Nanobody substitutions against a bacterial OmpA family protein

Target, an OmpA family protein or one domain of it: MLPESEPTVAEVVTLLQQNPALRLGVQGHTDNAGTPAHNQQLSEGRARAVVASLTQAGIAAGRLQATGFGQTMPLADNTTEEGKAQNRRVELVKL

Starting nanobody, numbered sequentially along the chain: DVQLQASGGGSVQAGGSLRLSCVASQNIPLSTSMGWYRQVPGSQRERVALIVEFIIMYAGSVEGRFTISRDNAKNSIYLQMNNLKPEDSAVYYCRAKSSREYWGQGTQVTVSS

Modelled complex:
């Protein structure tokens, strides 16, 4: 039923299955377009959506922690479209 | 079959920066996992960074210093490497993975103290 989501997260699922003790923080991020409050909600939603895809693939929910950071943690320059695109991301961090 | 060509390696002093590029021979769907791996002689390749659509994962040793990005219009991924350390010296390979796995030929990064 979810073939489109399986390729997107498949390598992450494999990593988690091969490393049973691994727990991941799923951290959502945005660029600086829009309001901070909107971007906080957007980033939280994106993080939860990734967690949902992983749990649908069989990963125990207790191994995953979703957090949104809105626009507060840029990796790149938010004054360029290339930088904004890099900031629109979900990072997976070992817990 | 997809062919990947990595470039941008070189020699740099510790604290310096390099940007690696990897160009694919054809359009790569966003659902295809792409990434950078590195290898020193005598060791296994290690994952440095992974990108699939908007999902990104970094090895802990490079978190905060390296940034992976993707430009589908140019069929390319990049690795911006900042604050380089001697232990980052390795051959860097780009990889694309869907039903099949494709590797570039690698590009040498040498960081001297």
């Amino acid at each position: 039923m979810l073939p489109e989501s399986e390729p997107t997260v498949a390598e992450v699922v494999t990593l988690l299955q091969q490393n049973p003790a691994l727990r991941l923080g799923v951290q959502g991020h945005t660029d600086n377009a829009g309001t901070p409050a909107h971007n906080q909600q957007l980033s939280e939603g994106r993080a939860r959506a990734v967690v949902a895809s992983l749990t649908q693939a069989g990963i125990a929910a207790g191994r995953l922690q979703a957090t949104g950071f809105g626009q507060t943690m840029p990796l790149a320059d938010n004054t360029t479209e290339e930088g904004k695109a890099q900031n629109r991301r979900v990072e997976l961090v070992k817990l | 079959d997809v062919q990947l060509q990595a470039s941008g390696g070189g020699s740099v002093q510790a604290g310096g920066s390099l940007r690696l590029s990897c160009v694919a021979s054809q359009n790569i769907p966003l659902s295809t996992s792409m990434g950078w791996y590195r290898q020193v002689p005598g060791s296994q390749r290690e994952r440095v960074a992974l990108i699939v659509e908007f999902i990104i994962m970094y090895a802990g040793s490079v978190e905060g210093r390296f940034t992976i990005s993707r430009d589908n219009a140019k069929n390319s991924i990049y690795l911006q490497m900042n604050n380089l350390k001697p232990e980052d010296s390795a051959v860097y390979y780009c990889r694309a993975k869907s039903s099949r796995e494709y590797w570039g030929q690698g590009t040498q990064v040498t960081v001297s103290s």

All structures and effects here are computed, not measured, and real binding may differ.

Q: What do L50I in CDR2 and R95N in CDR3 do to the starting nanobody?

A: Predicted binding is much weaker. In the starting design, our reference, Leu50 rests against the target's helical Glu11 and Arg95 forms a salt bridge with it. The mutant cannot be placed reliably on the target. Neutral asparagine cannot replace that charge pairing, a plausible cause, although isoleucine's different branching may also matter.

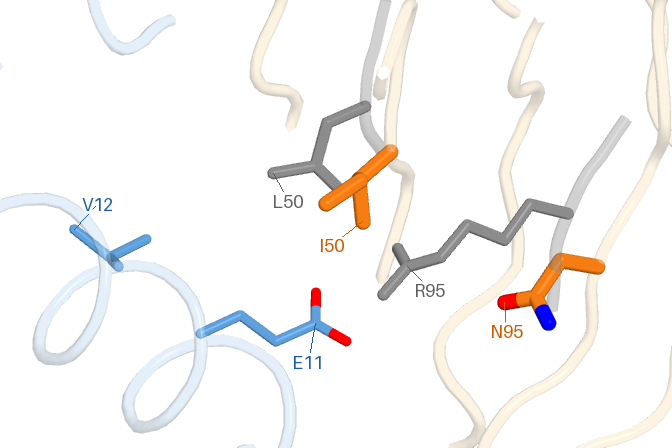
L50I and R95N near target Glu11 and Val12, with old side chains gray, new ones orange and target residues blue. Only one of the repeated predictions is pictured each time, with dashes for its possible hydrogen bonds; a bond that most other predictions lack is treated as absent in the text.

Q: How do V52M and E53F, neighbors in CDR2, fare together?

A: They are predicted to destabilize the complex greatly. The reference's Val52 and Glu53 both lie against target Thr8, and Glu53 also hydrogen-bonds to it. With methionine and phenylalanine, no dependable binding arrangement emerges. These bulky, nonpolar side chains may fit poorly around a small polar residue on a helix.

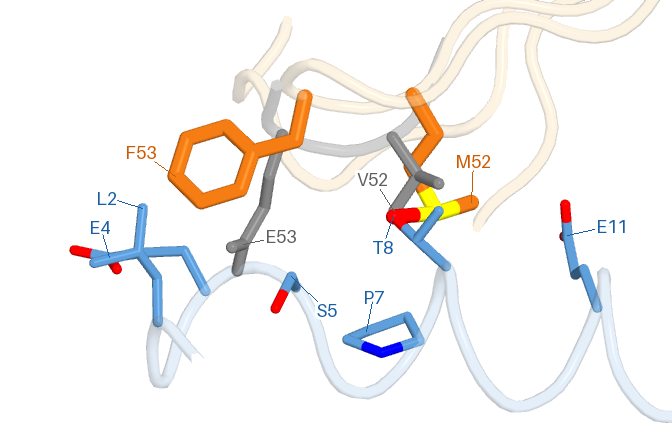
V52M and E53F beside target Pro7, Thr8 and Glu11.

Q: What happens with S31T in CDR1 and I55F in CDR2?

A: This mutant is far inferior by the score. Ser31 only grazes the target's Pro7 and Thr8, whereas Ile55 nestles among target Thr8, Val50 and Leu92, touching both helices and strand. The mutant's placement is uncertain. Phenylalanine keeps the hydrophobic character, so the trouble may be a rigid ring in a space suited to isoleucine.

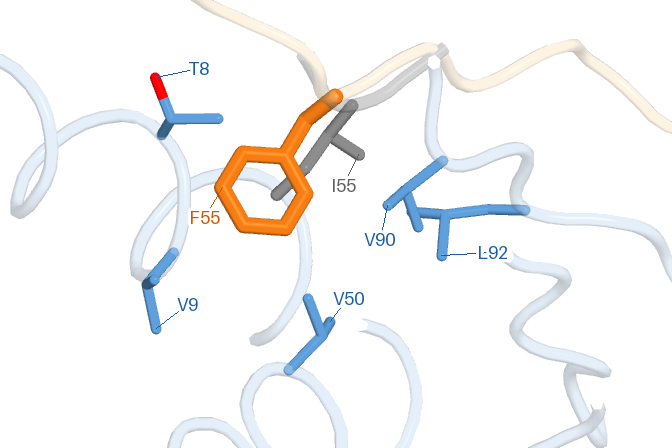
I55F among target Thr8, Val50 and Leu92.

Q: What is the effect of L50W with F54L, both in CDR2?

A: Predicted binding is weaker. Trp50 keeps leucine's contact with target Glu11 and also reaches Val12. Leu54 retains the backbone hydrogen bond to target Val90 but gives up phenylalanine's packing against the target's Val50 and Val90. Either the lost packing or the strain of accommodating tryptophan could be responsible.

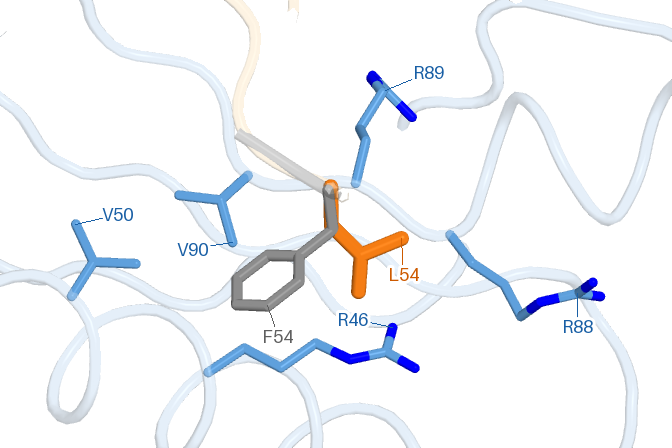
F54L near target Val50, Arg89 and Val90.

Q: And S31A paired with E53H?

A: The pair is predicted to destabilize the complex severely, and the model finds no convincing way to dock the mutant. Alanine removes the hydroxyl from the nanobody's peripheral Ser31. Histidine replaces the flexible, negative Glu53 beside target Thr8 with a mostly neutral ring, a change of both shape and charge that may not suit this site.

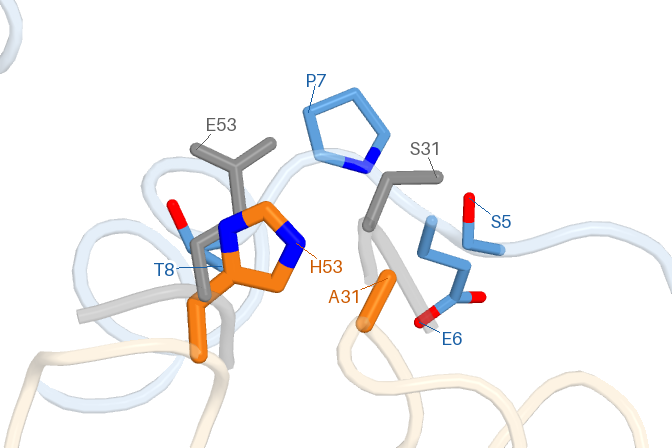
S31A and E53H near target Pro7 and Thr8.

Q: What if S31A comes with I56F in CDR2?

A: By the score, the result is far inferior. Ala31 still brushes target Pro7, though no longer Thr8. Like isoleucine, Phe56 lies against target Arg89 and makes backbone hydrogen bonds with Val90 and Leu92 of the same strand. Such similar contacts do not explain so large a drop.

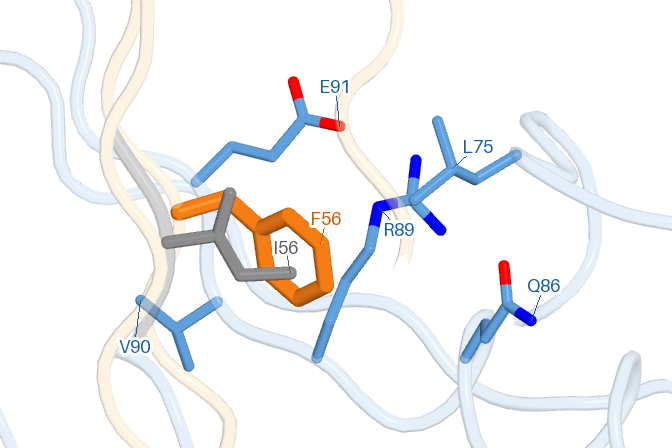
I56F alongside target Arg89, Val90 and Glu91.

Q: How does the nanobody respond to S31Y and E53Q?

A: Its predicted binding becomes much weaker, and its position on the target is unresolved. Glutamine has nearly the shape of Glu53 and could in principle still hydrogen-bond to target Thr8, but it lacks the charge. That loss may matter, or Tyr31 may crowd the target's Pro7 and Thr8, which serine scarcely reached.

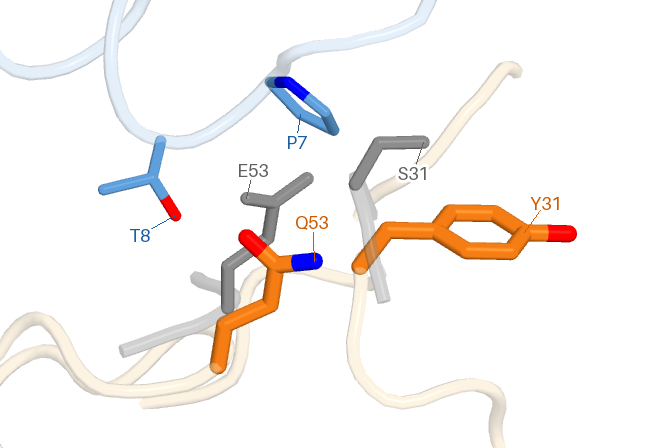
S31Y and E53Q beside target Pro7 and Thr8.

Q: What comes of combining F54W and R95N?

A: A large destabilization of the complex is predicted, with no trustworthy placement. Tryptophan puts a larger ring system where Phe54 met target Val50 and Val90, and asparagine again removes the charge that paired with target Glu11. Both mutants carrying R95N fare badly, which suggests the salt bridge matters, though neither tests it alone.

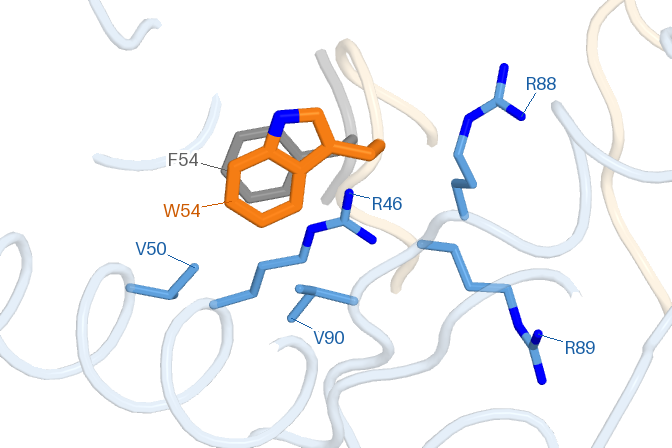
F54W near target Arg46, Val50 and Val90.

Q: How do E53R and F54Y compare with the reference?

A: They are inferior by the score. Arg53 reverses the charge and only skims target Glu4 and Thr8, without glutamate's hydrogen bond. Tyr54 keeps its packing and backbone hydrogen bond with target Val90 but loses target Val50. The charge reversal may be unfavorable, or tyrosine's hydroxyl may sit poorly among the valines.

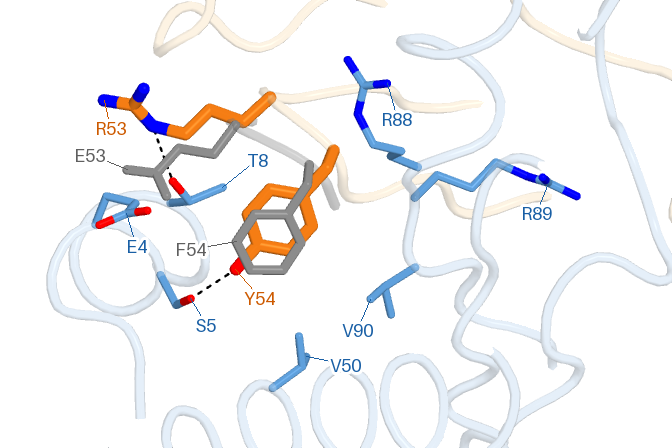
E53R and F54Y with target Glu4, Thr8, Val50 and Val90.

Q: What about tyrosines at two positions, S31Y and E53Y?

A: Predicted binding is far weaker, and the modelled arrangement is too uncertain to read contacts from. The original Ser31 and Glu53 both border target Thr8, so the new rings may compete for limited room there. This mutant also gives up the negative charge at nanobody position 53.

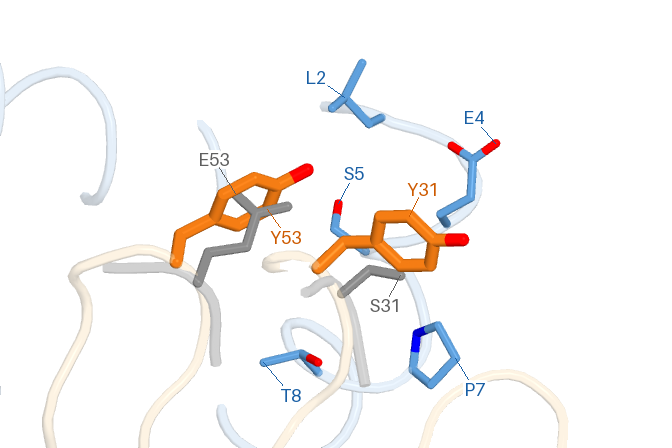
S31Y and E53Y near target Pro7 and Thr8.

Q: What follows from S31W together with I55R?

A: These substitutions are predicted to destabilize the complex strongly, leaving no credible docking. Arginine brings a charge to where Ile55 met target Thr8, Val50 and Leu92, and burying a charge among mostly nonpolar groups is generally costly. Tryptophan's bulk at the interface rim could add to the damage.

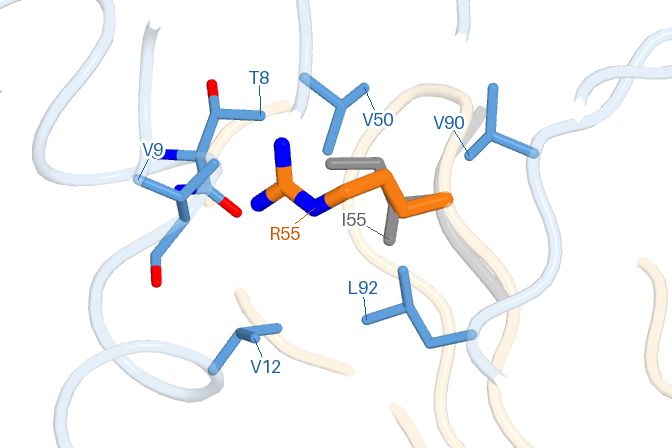
I55R, laid onto the earlier design's pose, among target Thr8, Val50 and Leu92.

Q: Where do L50P and R95Y leave the design?

A: Far inferior by the score, and without a well-defined position on the target. Both original residues contact target Glu11. Tyrosine cannot reproduce the salt bridge of Arg95, while proline removes a backbone hydrogen-bond donor and may distort the nanobody around position 50.

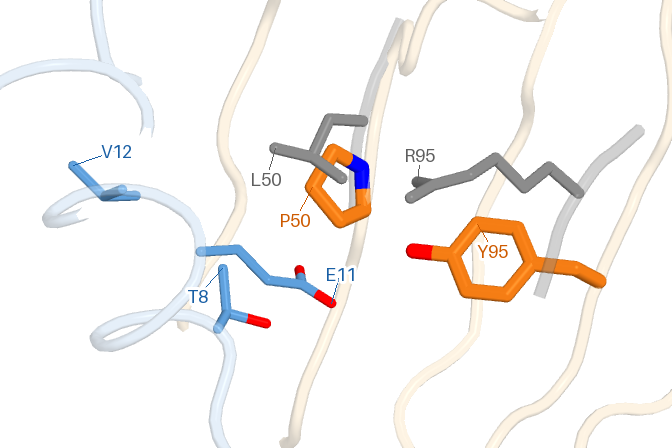
L50P and R95Y near target Thr8, Glu11 and Val12.

Q: What does F54L do alongside Y58R in CDR2?

A: Predicted binding is stronger, and this mutant becomes the reference. Tyr58 had only glancing contact with target Leu75, Glu91 and Leu92, whereas Arg58 forms a salt bridge with Glu91. A positive charge suits this spot, since the starting nanobody's negative Glu63 also lies close to that glutamate.

Leu54 again keeps the backbone hydrogen bond to target Val90 while shedding the ring's packing, so that packing appears dispensable here. The salt bridge is the likelier source of the gain, but the substitutions are not tested separately.

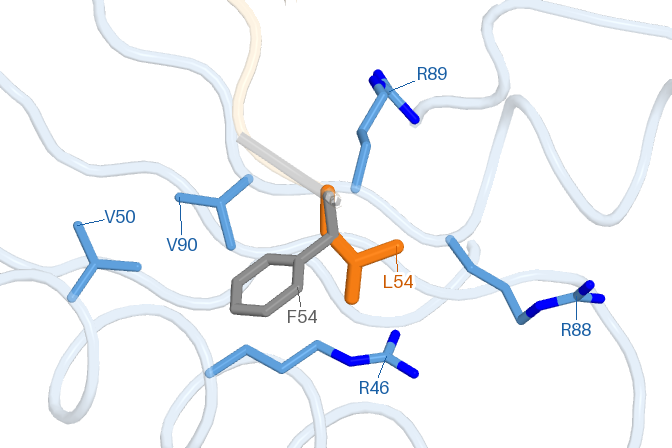
F54L with target Val50, Arg89 and Val90.

Q: With F54L and Y58R carried forward, what do I55V and I56V do?

A: They are predicted to destabilize the complex. Each side chain is shortened by one carbon. Val55 still touches target Leu92 but no longer target Val50. Val56 keeps the backbone hydrogen bonds to target Val90 and Leu92 but loses its packing against Arg89. The strand pairing survives, so thinner side-chain packing is a reasonable explanation.

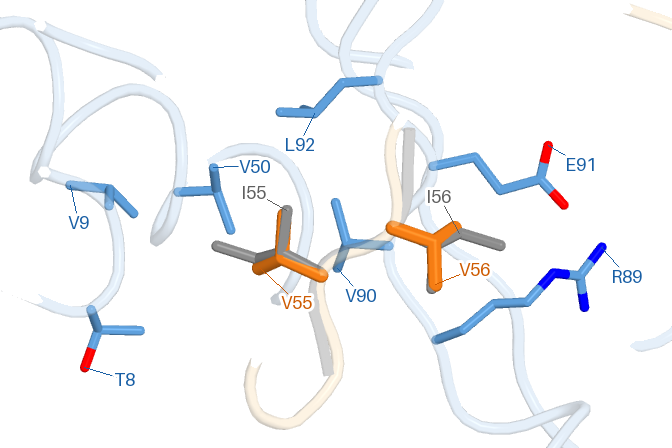
I55V and I56V near target Val50, Arg89, Val90 and Leu92.

Q: What is the outcome of V52L with I55Y?

A: Much weaker predicted binding, with the nanobody's placement in doubt. In the reference, Val52 sits against target Thr8, and Ile55 against target Val50 and Leu92. Both replacements are larger and may overfill these spaces. Phenylalanine, arginine, valine and tyrosine at nanobody position 55 all appear in inferior mutants, suggesting a close fit for isoleucine, although each comes with a second substitution.

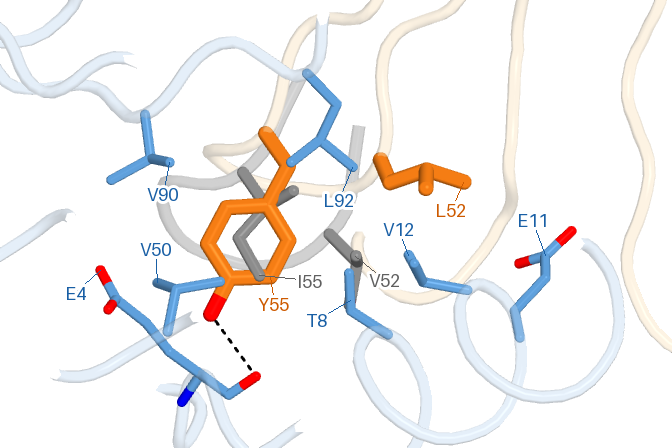
V52L and I55Y among target Thr8, Val50 and Leu92.

Q: How do T32D in CDR1 and E53D in CDR2 perform?

A: This mutant is superior by the score and becomes the reference. Neither Thr32 nor Asp32 makes a consistent contact with the target. The shorter Asp53 only brushes target Thr8, giving up glutamate's hydrogen bond and packing, so the contacts do not account for the gain. Aspartate is the only replacement tried at position 53 that keeps the negative charge, hinting that charge or loop shape matters more than that bond.

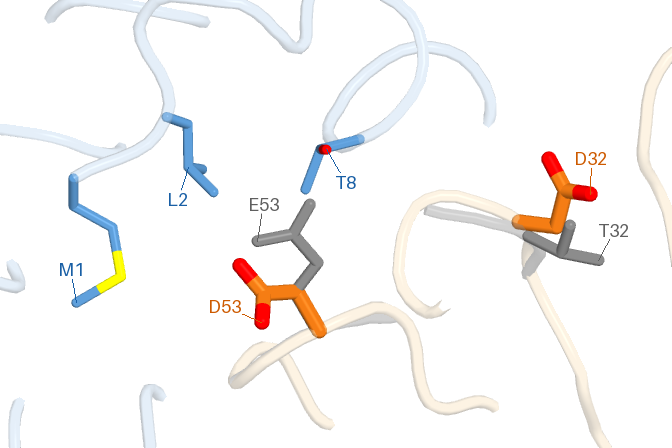
T32D and E53D with target Met1, Leu2 and Thr8.

Q: Which design is best overall?

A: The one carrying T32D, E53D, F54L and Y58R. It is far superior to the starting nanobody by the score, and its interface is predicted with confidence.

Final sequence: DVQLQASGGGSVQAGGSLRLSCVASQNIPLSDSMGWYRQVPGSQRERVALIVDLIIMRAGSVEGRFTISRDNAKNSIYLQMNNLKPEDSAVYYCRAKSSREYWGQGTQVTVSS

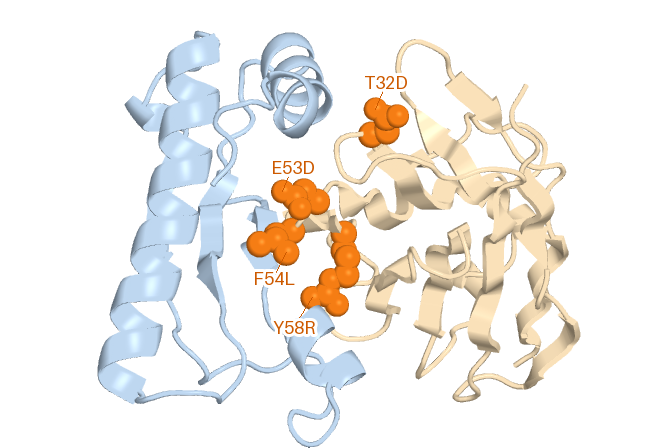
The whole final complex, with the target pale blue, the nanobody pale orange and side chains that differ from the start as orange spheres.

Q: What does this target want from a binder?

A: The predictions favor a CDR2 that runs along the target's strand, with the backbone of nanobody residues 54 and 56 hydrogen-bonding at target Val90 and Leu92. Medium-sized hydrophobic side chains accompany it: Val52 against target Thr8, Ile55 against target Val50 and Leu92, and Met57 against target Leu15 and Leu92. Leucine serves at position 54, and isoleucine is preferred at 56.

They also favor positive partners for the target's glutamates, Arg95 for Glu11 and Arg58 for Glu91. The nanobody's Ser33 adds a hydrogen bond to target Glu11, and its framework Ser69 rests on target Gln86. Position 53 does best when acidic, with the best design holding aspartate there and at 32.

The predictions disfavor removing Arg95, replacing Leu50 or Ser31, enlarging Val52, shortening the isoleucines at 55 and 56, and putting rings or positive charge at 53 or 55. Because every substitution is tested in a pair, these preferences for individual positions remain inferences.